The surface that the binder covers on Brevibacterium pyridoxamine 5'-phosphate oxidase is built mostly from beta strands. It offers a valine-rich patch, a group of arginines and, toward the end of the chain, a pair of phenylalanines. The binder is a 63-residue miniprotein with two helices. All structures and binding effects described here are inferred by computation, not measured.

Target sequence: MQSLTEAESLEFLDAPRLGRLVTVIAGEPYIFPVNYVLDTTAADLGTLYIRTAPGDKLFAATVTRVAAFEVDEITESGASSVIARGRTRVVEAADELAKVEAAGLVPWIAAWKPTVIAVDLHRISGRRFLFGPAPDHGEAEVPG

Starting binder sequence: MTPGQQFLRALKAIRDDFLRRAHEALSRAGEGGLEDALDEVERLQDRYMDRFAEAMLEIRRAQ

The two are predicted to dock like this:
């Protein structure tokens, strides 16, 4: 098991994946899956953009809060997991919305108005565990 | 049971436990303790990864 550097953690996030937004809204915990894109050209650690699921009032309620964002990838050959933290806001500026669409977050879906939430990241960490491949040099190691 | 079935079962159980514990941490904090709860969620995520690693090693040994 290894800790990822900040750069490695950001690189992991930079590929499109399904993540989980983690926060509290009106005293209630929320942990829910979202699609996202990462913009690393912004200050510090970058900005995650999240396309809302149905129920926009839930995401609008997070606009003034801190949230964590967790993404993992788990396979038979290993696992990587990254958790980030940042401040949430609703994206309203037209040029920022256009950038997000160009990045593919809110593509061709006919629903006219998903809310875009930004998370301006100020903390990130990650862990990675890789199983070695099955021995390819002719013998399997026997544990014990 | 096949190794793939064992993997999926272990994955689901470990993930469900992580989500349950994260939800409990957020519930205890409410809005006033959100930063502390997020610190706890980060610690839970680390333990979740350790448990995944352990489960995968056990499944591979059984093969």
């Amino acid at each position: 098991m290894q800790s990822l550097t900040e750069a490695e953690s950001l690189e992991f996030l930079d590929a499109p994946r399904l993540g989980r937004l983690v926060t509290v809204i009106a005293g209630e915990p929320y942990i829910f899956p979202v699609n996202y894109v990462l913009d690393t050209t912004a200050a510090d650690l970058g900005t995650l953009y999240i396309r809302t699921a149905p129920g926009d009032k839930l995401f609008a309620a997070t606009v003034t809060r801190v949230a964590a964002f967790e993404v993992d990838e788990i396979t038979e050959s290993g696992a990587s997991s990254v958790i980030a933290r940042g401040r949430t806001r609703v994206v309203e500026a037209a040029d920022e919305l256009a950038k997000v669409e160009a990045a593919g977050l809110v593509p061709w879906i006919a629903a006219w108005k998903p809310t875009v939430i930004a998370v301006d990241l100020h903390r990130i960490s990650g862990r990675r565990f890789l199983f070695g491949p099955a021995p390819d040099h002719g013998e399997a190691e026997v544990p014990g | 049971m096949t190794p793939g079935q064992q993997f999926l079962r272990a994955l689901k159980a470990i993930r469900d436990d992580f989500l349950r514990r994260a939800h409990e941490a957020l519930s205890r904090a409410g809005e006033g303790g959100l930063e502390d709860a997020l610190d706890e969620v980060e610690r839970l995520q680390d333990r979740y990864m350790d448990r995944f690693a352990e489960a995968m090693l056990e499944i591979r040994r059984a093969q």

Each step changes the binder and is compared with the template, meaning the best design so far.

Step 1 tests Leu38Val, and the variant is predicted to bind far worse. In the template, this second-helix leucine lies against the target's Val22, Ala67, Ala68 and Arg85. With valine, the binder cannot be placed reliably, so there are no new contacts to read. A shorter, beta-branched side chain probably fills the patch less well and suits the helix less. Leucine stays.

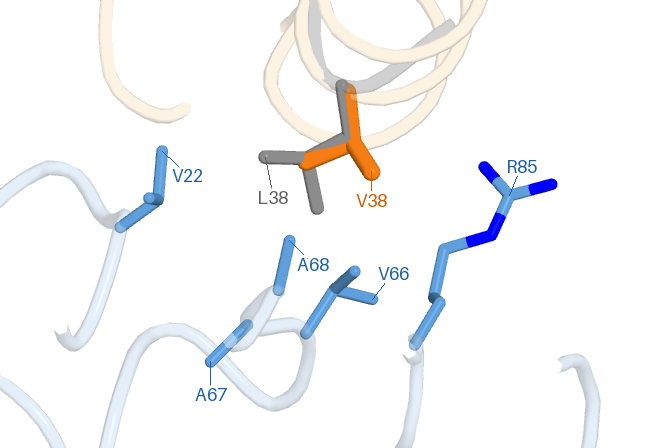
Leu38Val beside target Val22, Ala67, Ala68 and Arg85, with the old side chain in gray, the new one in orange and target residues in blue. In every panel, a dashed line is a polar contact in that particular model; the text goes by what most predictions agree on, which may be fewer bonds.

Step 2 looks at Tyr48Leu, and the prediction is essentially unchanged binding. The second-helix tyrosine only grazes target Asp72 and Ile74, and leucine finds no lasting partner. Binder Leu8 meanwhile replaces Phe7 against target Ile74 and Thr75. Little seems to be lost overall, and the template keeps tyrosine.

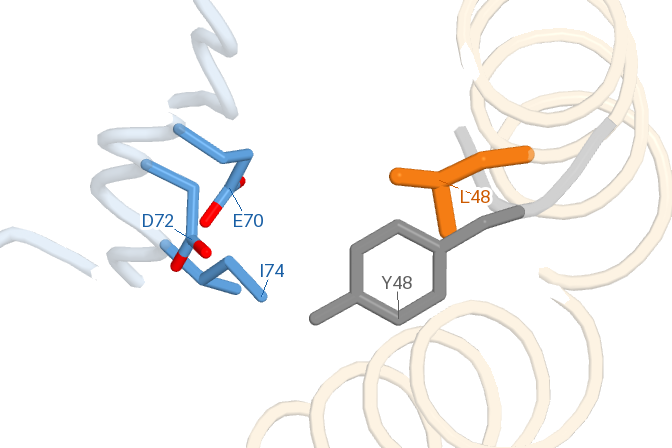
Tyr48Leu with target Glu70, Asp72 and Ile74.

Once Ala53Tyr is made in step 3, the modelled interaction is strengthened. From the second helix, alanine reaches only target Phe129, whereas tyrosine also meets Met1 and Phe131. The large ring plausibly covers nonpolar surface that a methyl group leaves exposed. Tyr53 enters the template.

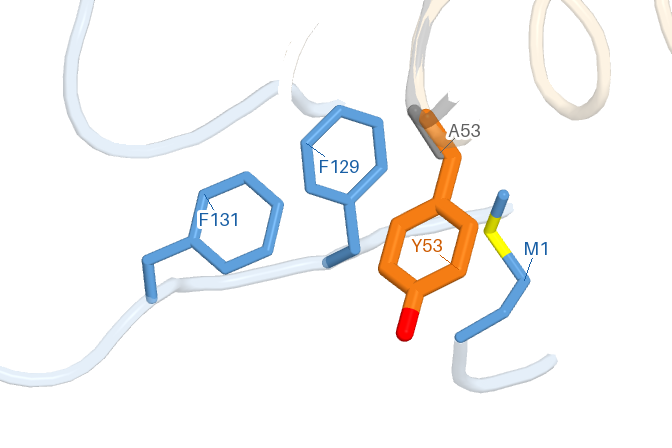
Ala53Tyr with target Met1, Phe129 and Phe131.

In step 4, Leu19Ser and Glu35Trp together appear highly unfavorable to predicted binding. Binder Leu19, in the first helix, brushes target Arg20 and Ile31. Binder Glu35, in the second, rests on target Val66 and forms a salt bridge with Arg85. The variant has no dependable bound arrangement, and this step alone cannot divide the blame. Neither change is kept.

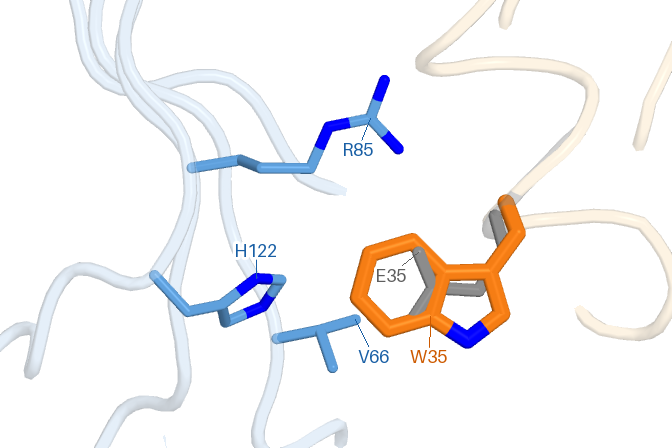
Glu35Trp with target Val66, Arg85 and His122.

For the Arg15Trp and Glu31Lys variant of step 5, computed binding is worse. Tryptophan in the first helix leans on target Arg20, removing a close pairing of positive charges but also the salt bridge to target Asp72. In the binder's loop, lysine loses the hydrogen bond that glutamate makes to the backbone of target Ala26. Either loss could matter, and the template stands.

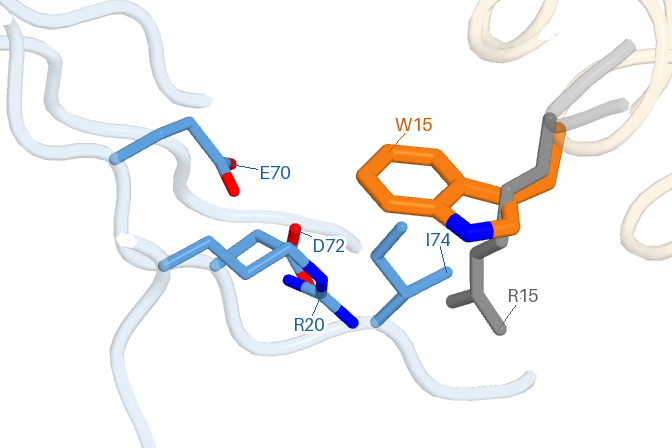
Arg15Trp with target Arg20, Glu70, Asp72 and Ile74.

Step 6 examines Ser27Ala, with no appreciable effect predicted. This first-helix serine lies at the margin of target Pro29, and alanine settles against that ring. So small a nonpolar contact apparently adds little, and serine is retained.

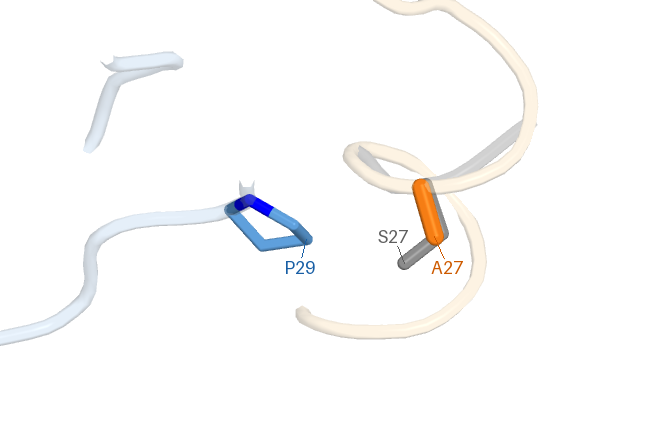
Ser27Ala with target Pro29.

With Arg60Val in step 7, the modelled interaction is undermined. Near the end of the second helix, arginine lies along target Phe131 and hydrogen bonds to the backbone of Gly132. Valine, which is short and has no side-chain donor, keeps neither contact. That probably accounts for the decline, although binder Phe7 and Gln45 also lose contacts. Arginine stays.

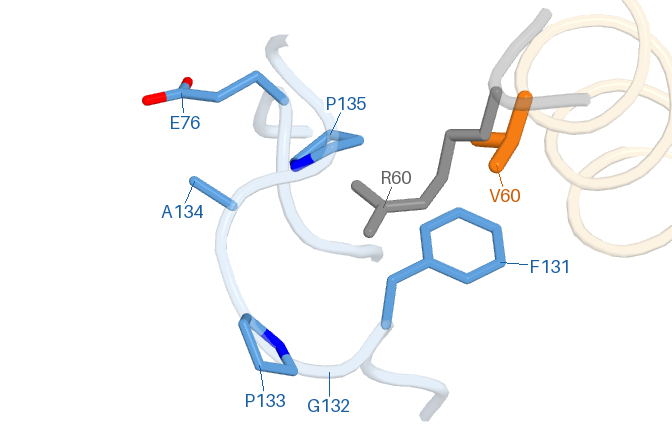
Arg60Val with target Phe131, Gly132, Pro133 and Ala134.

Leu19Lys, placed in the template in step 8, seems inconsequential for predicted binding. Leucine skims target Arg20 and Ile31, and lysine still skims Ile31. Its long aliphatic stem may be an adequate substitute at this peripheral site. The change is not carried forward.

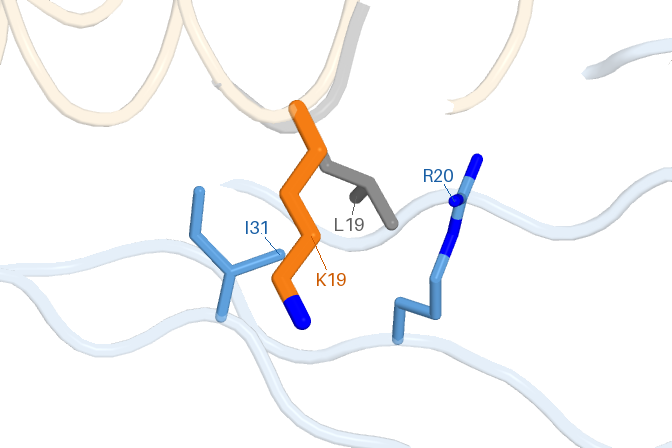
Leu19Lys with target Arg20 and Ile31.

Step 9 combines Asp46Tyr and Met49Leu in the second helix, and the variant is expected to bind far worse. Tyrosine stays against target Arg127 and hydrogen bonds to Ser125, but gives up aspartate's salt bridge to that arginine. Leucine keeps methionine's contacts with target Met1, Ser81 and Arg127 while losing Ala79, Ser80 and Phe129. Lost charge pairing and reduced reach may both contribute. The template is unchanged.

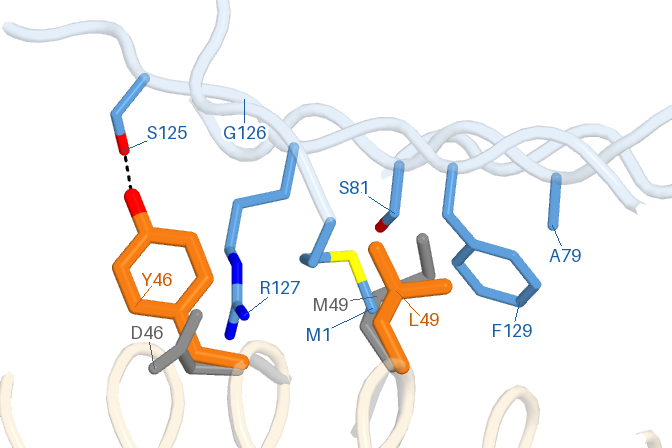
Met49Leu and Asp46Tyr with target Met1, Ala79, Ser81, Ser125, Arg127 and Phe129.

Step 10 turns to Leu57Val, for which binding is predicted to be about the same. Both side chains touch target Phe131 from the second helix, suggesting that leucine's extra length is dispensable here. With no clear gain, leucine remains.

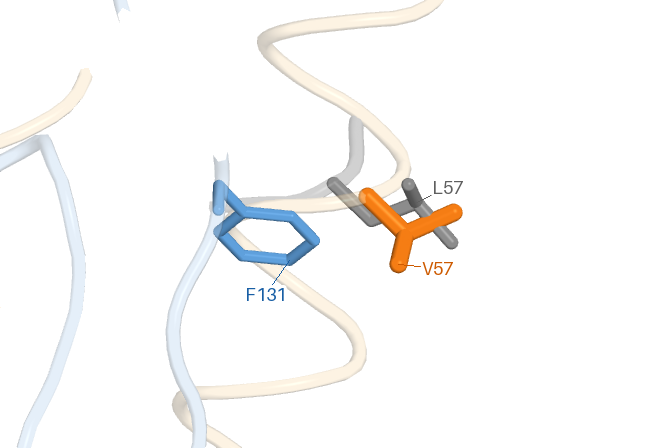
Leu57Val with target Phe131.

Once Met49Leu and Leu57Glu are made in step 11, the computed interaction is severely weakened. Leucine at position 49 again misses target Ala79, Ser80 and Phe129, and glutamate at 57 loses hold of target Phe131. Both variants containing Met49Leu fare very poorly, which casts suspicion on it, but neither isolates it. Both changes are dropped.

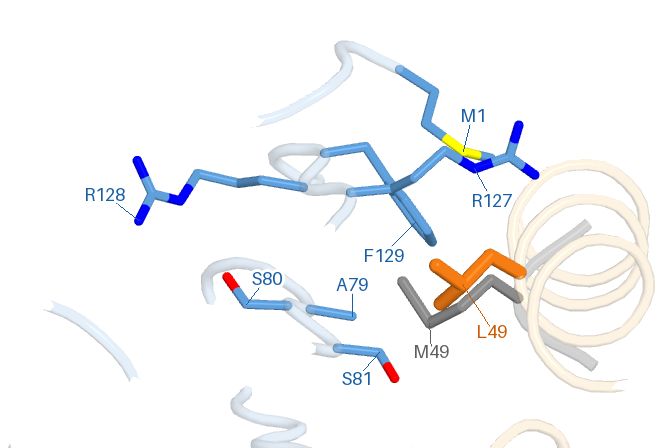
Met49Leu with target Met1, Ala79, Ser80, Ser81, Arg127 and Phe129.

In step 12, Glu35Asp appears unfavorable to predicted binding. Aspartate preserves the salt bridge and backbone hydrogen bond with target Arg85 but no longer touches Val66. Farther along, binder Gln45 parts from target Glu70. Charge alone seems insufficient, with glutamate's extra methylene likely supplying useful packing. Glutamate stays.

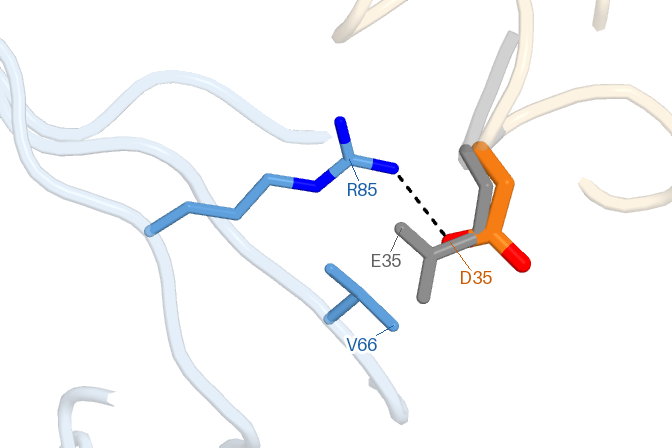
Glu35Asp with target Val66 and Arg85.

For Glu35Trp alone, in step 13, modelled binding is worse. Tryptophan lies against target Val66 and Arg85 but forms no salt bridge, and the backbone hydrogen bonds from binder positions 35 and 38 to that arginine disappear. Read with step 12, this suggests that the site needs both charge and reach, and the template keeps glutamate. The decline is milder than in step 4, implying that Leu19Ser adds to the damage there.

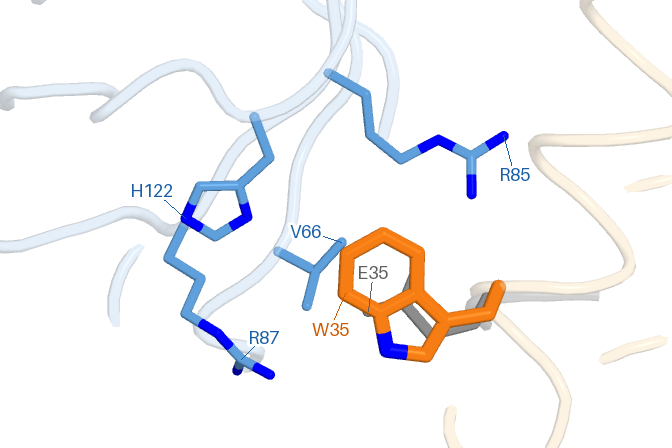
Glu35Trp with target Val66, Arg85, Arg87 and His122.

Step 14 considers Asp50Glu, and the prediction is reduced binding. The second-helix aspartate forms a salt bridge with target Arg127, whereas glutamate makes only glancing contact with that residue and Met1. Here the longer acid seems to misplace its charge, so the preferred length depends on the site. Aspartate is retained.

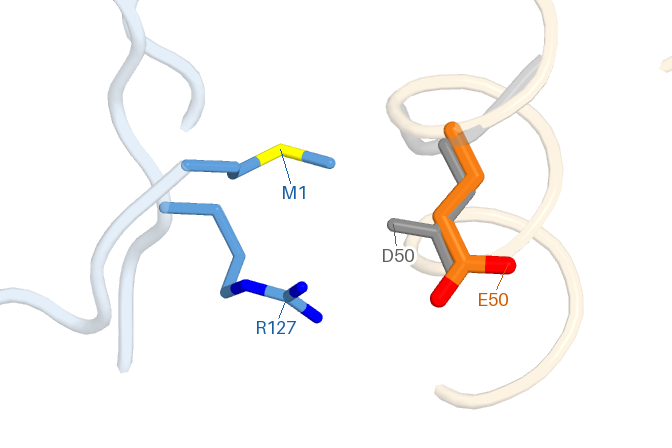
Asp50Glu with target Met1 and Arg127.

With Leu38Gln and Glu42Trp in step 15, the predicted interaction is greatly undermined. In the template, Leu38 covers target Val22, Val66 and Ala67, while binder Glu42 touches target Ile83 and pairs with Arg85 and Arg123. No trustworthy complex emerges for the variant. A polar amide on a nonpolar patch and the removal of an acid beside arginines are both plausible causes. Neither change is adopted.

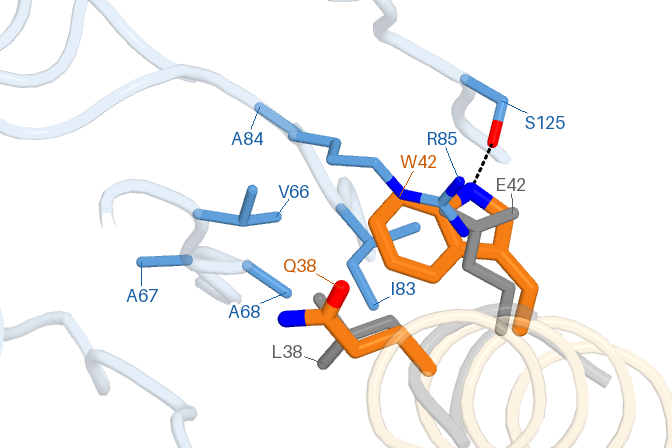
Leu38Gln and Glu42Trp with target Val66, Ala67, Ile83 and Arg85.

Gln45His, in step 16, seems favorable to computed binding. Midway along the second helix, glutamine hydrogen bonds to target Glu70 and Ser81. Histidine gives up Glu70, keeps the bond to Ser81 and sets its ring against Ser81 and Ile83. The added packing may outweigh the lost bond, though the first helix also shifts its contacts, with binder Pro3 reaching target Phe131. His45 joins the template.

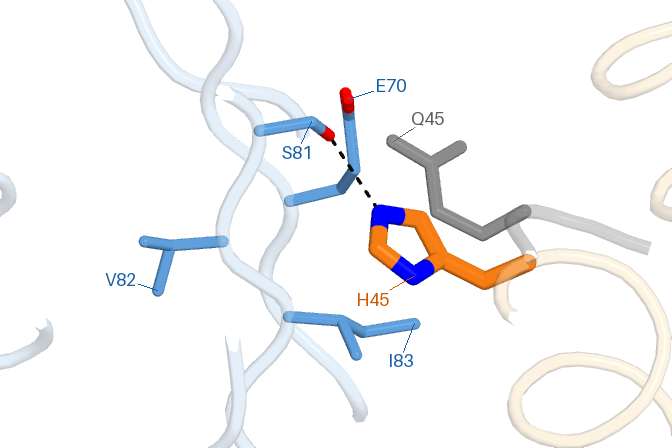
Gln45His with target Glu70, Ser81 and Ile83.

Step 17 pairs Leu11Ala with Phe52Met, and the variant is predicted to bind better. In the first helix, leucine contacts target Ile74 and Phe129, while alanine scarcely reaches Ile74. In the second, methionine keeps phenylalanine's partners, target Ile74, Ala79 and Phe129. Binder Asp46 gains a backbone hydrogen bond to target Arg127. Less bulk may let the helices seat more comfortably, but the contacts do not clearly explain the gain, and neither change can be credited alone. Both are kept.

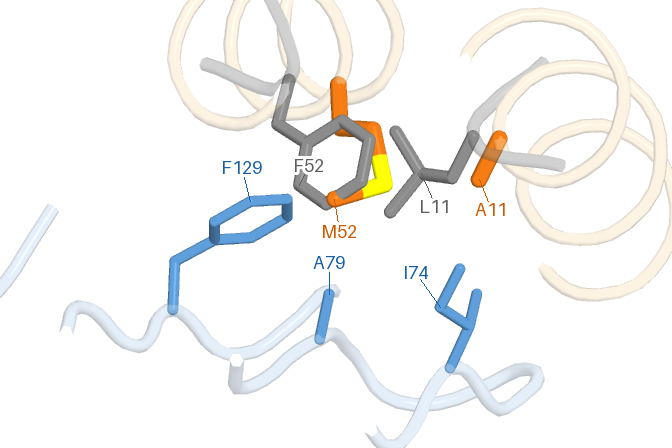
Phe52Met and Leu11Ala with target Ile74, Ala79 and Phe129.

The best design overall carries Leu11Ala, Gln45His, Phe52Met and Ala53Tyr, and is predicted to bind far better than the start.

Final binder sequence: MTPGQQFLRAAKAIRDDFLRRAHEALSRAGEGGLEDALDEVERLHDRYMDRMYEAMLEIRRAQ

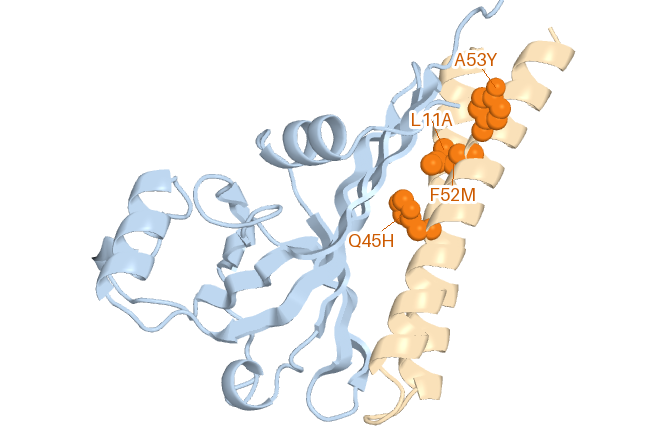
The final complex, with the target in pale blue, the binder in pale orange and side chains that differ from the start as orange spheres.

Against this target, the predictions favor a binder whose second helix carries most of the interface. Leucine at binder position 38 suits the patch around target Val22. Acids at binder positions 35, 39, 42, 46 and 50 face target Arg85, Arg123 and Arg127, with glutamate preferred at 35 and aspartate at 50. Histidine at 45 offers both a hydrogen bond and ring packing. Around target Phe129 and Phe131, the favored binder residues are Met49, Tyr53, Met52 together with Ala11, and an Arg60 long enough to reach the target's backbone.

Binder positions 27 and 48 tolerate the changes tried, as do 19 with lysine and 57 with valine. The predictions argue against valine at 38 or 60, swapping acid lengths at 35 or 50, and trading arginine-facing acids for aromatic rings. On the weaker evidence of paired changes, they also discourage leucine at 49 and giving up the polar contacts of binder Arg15 and Glu31.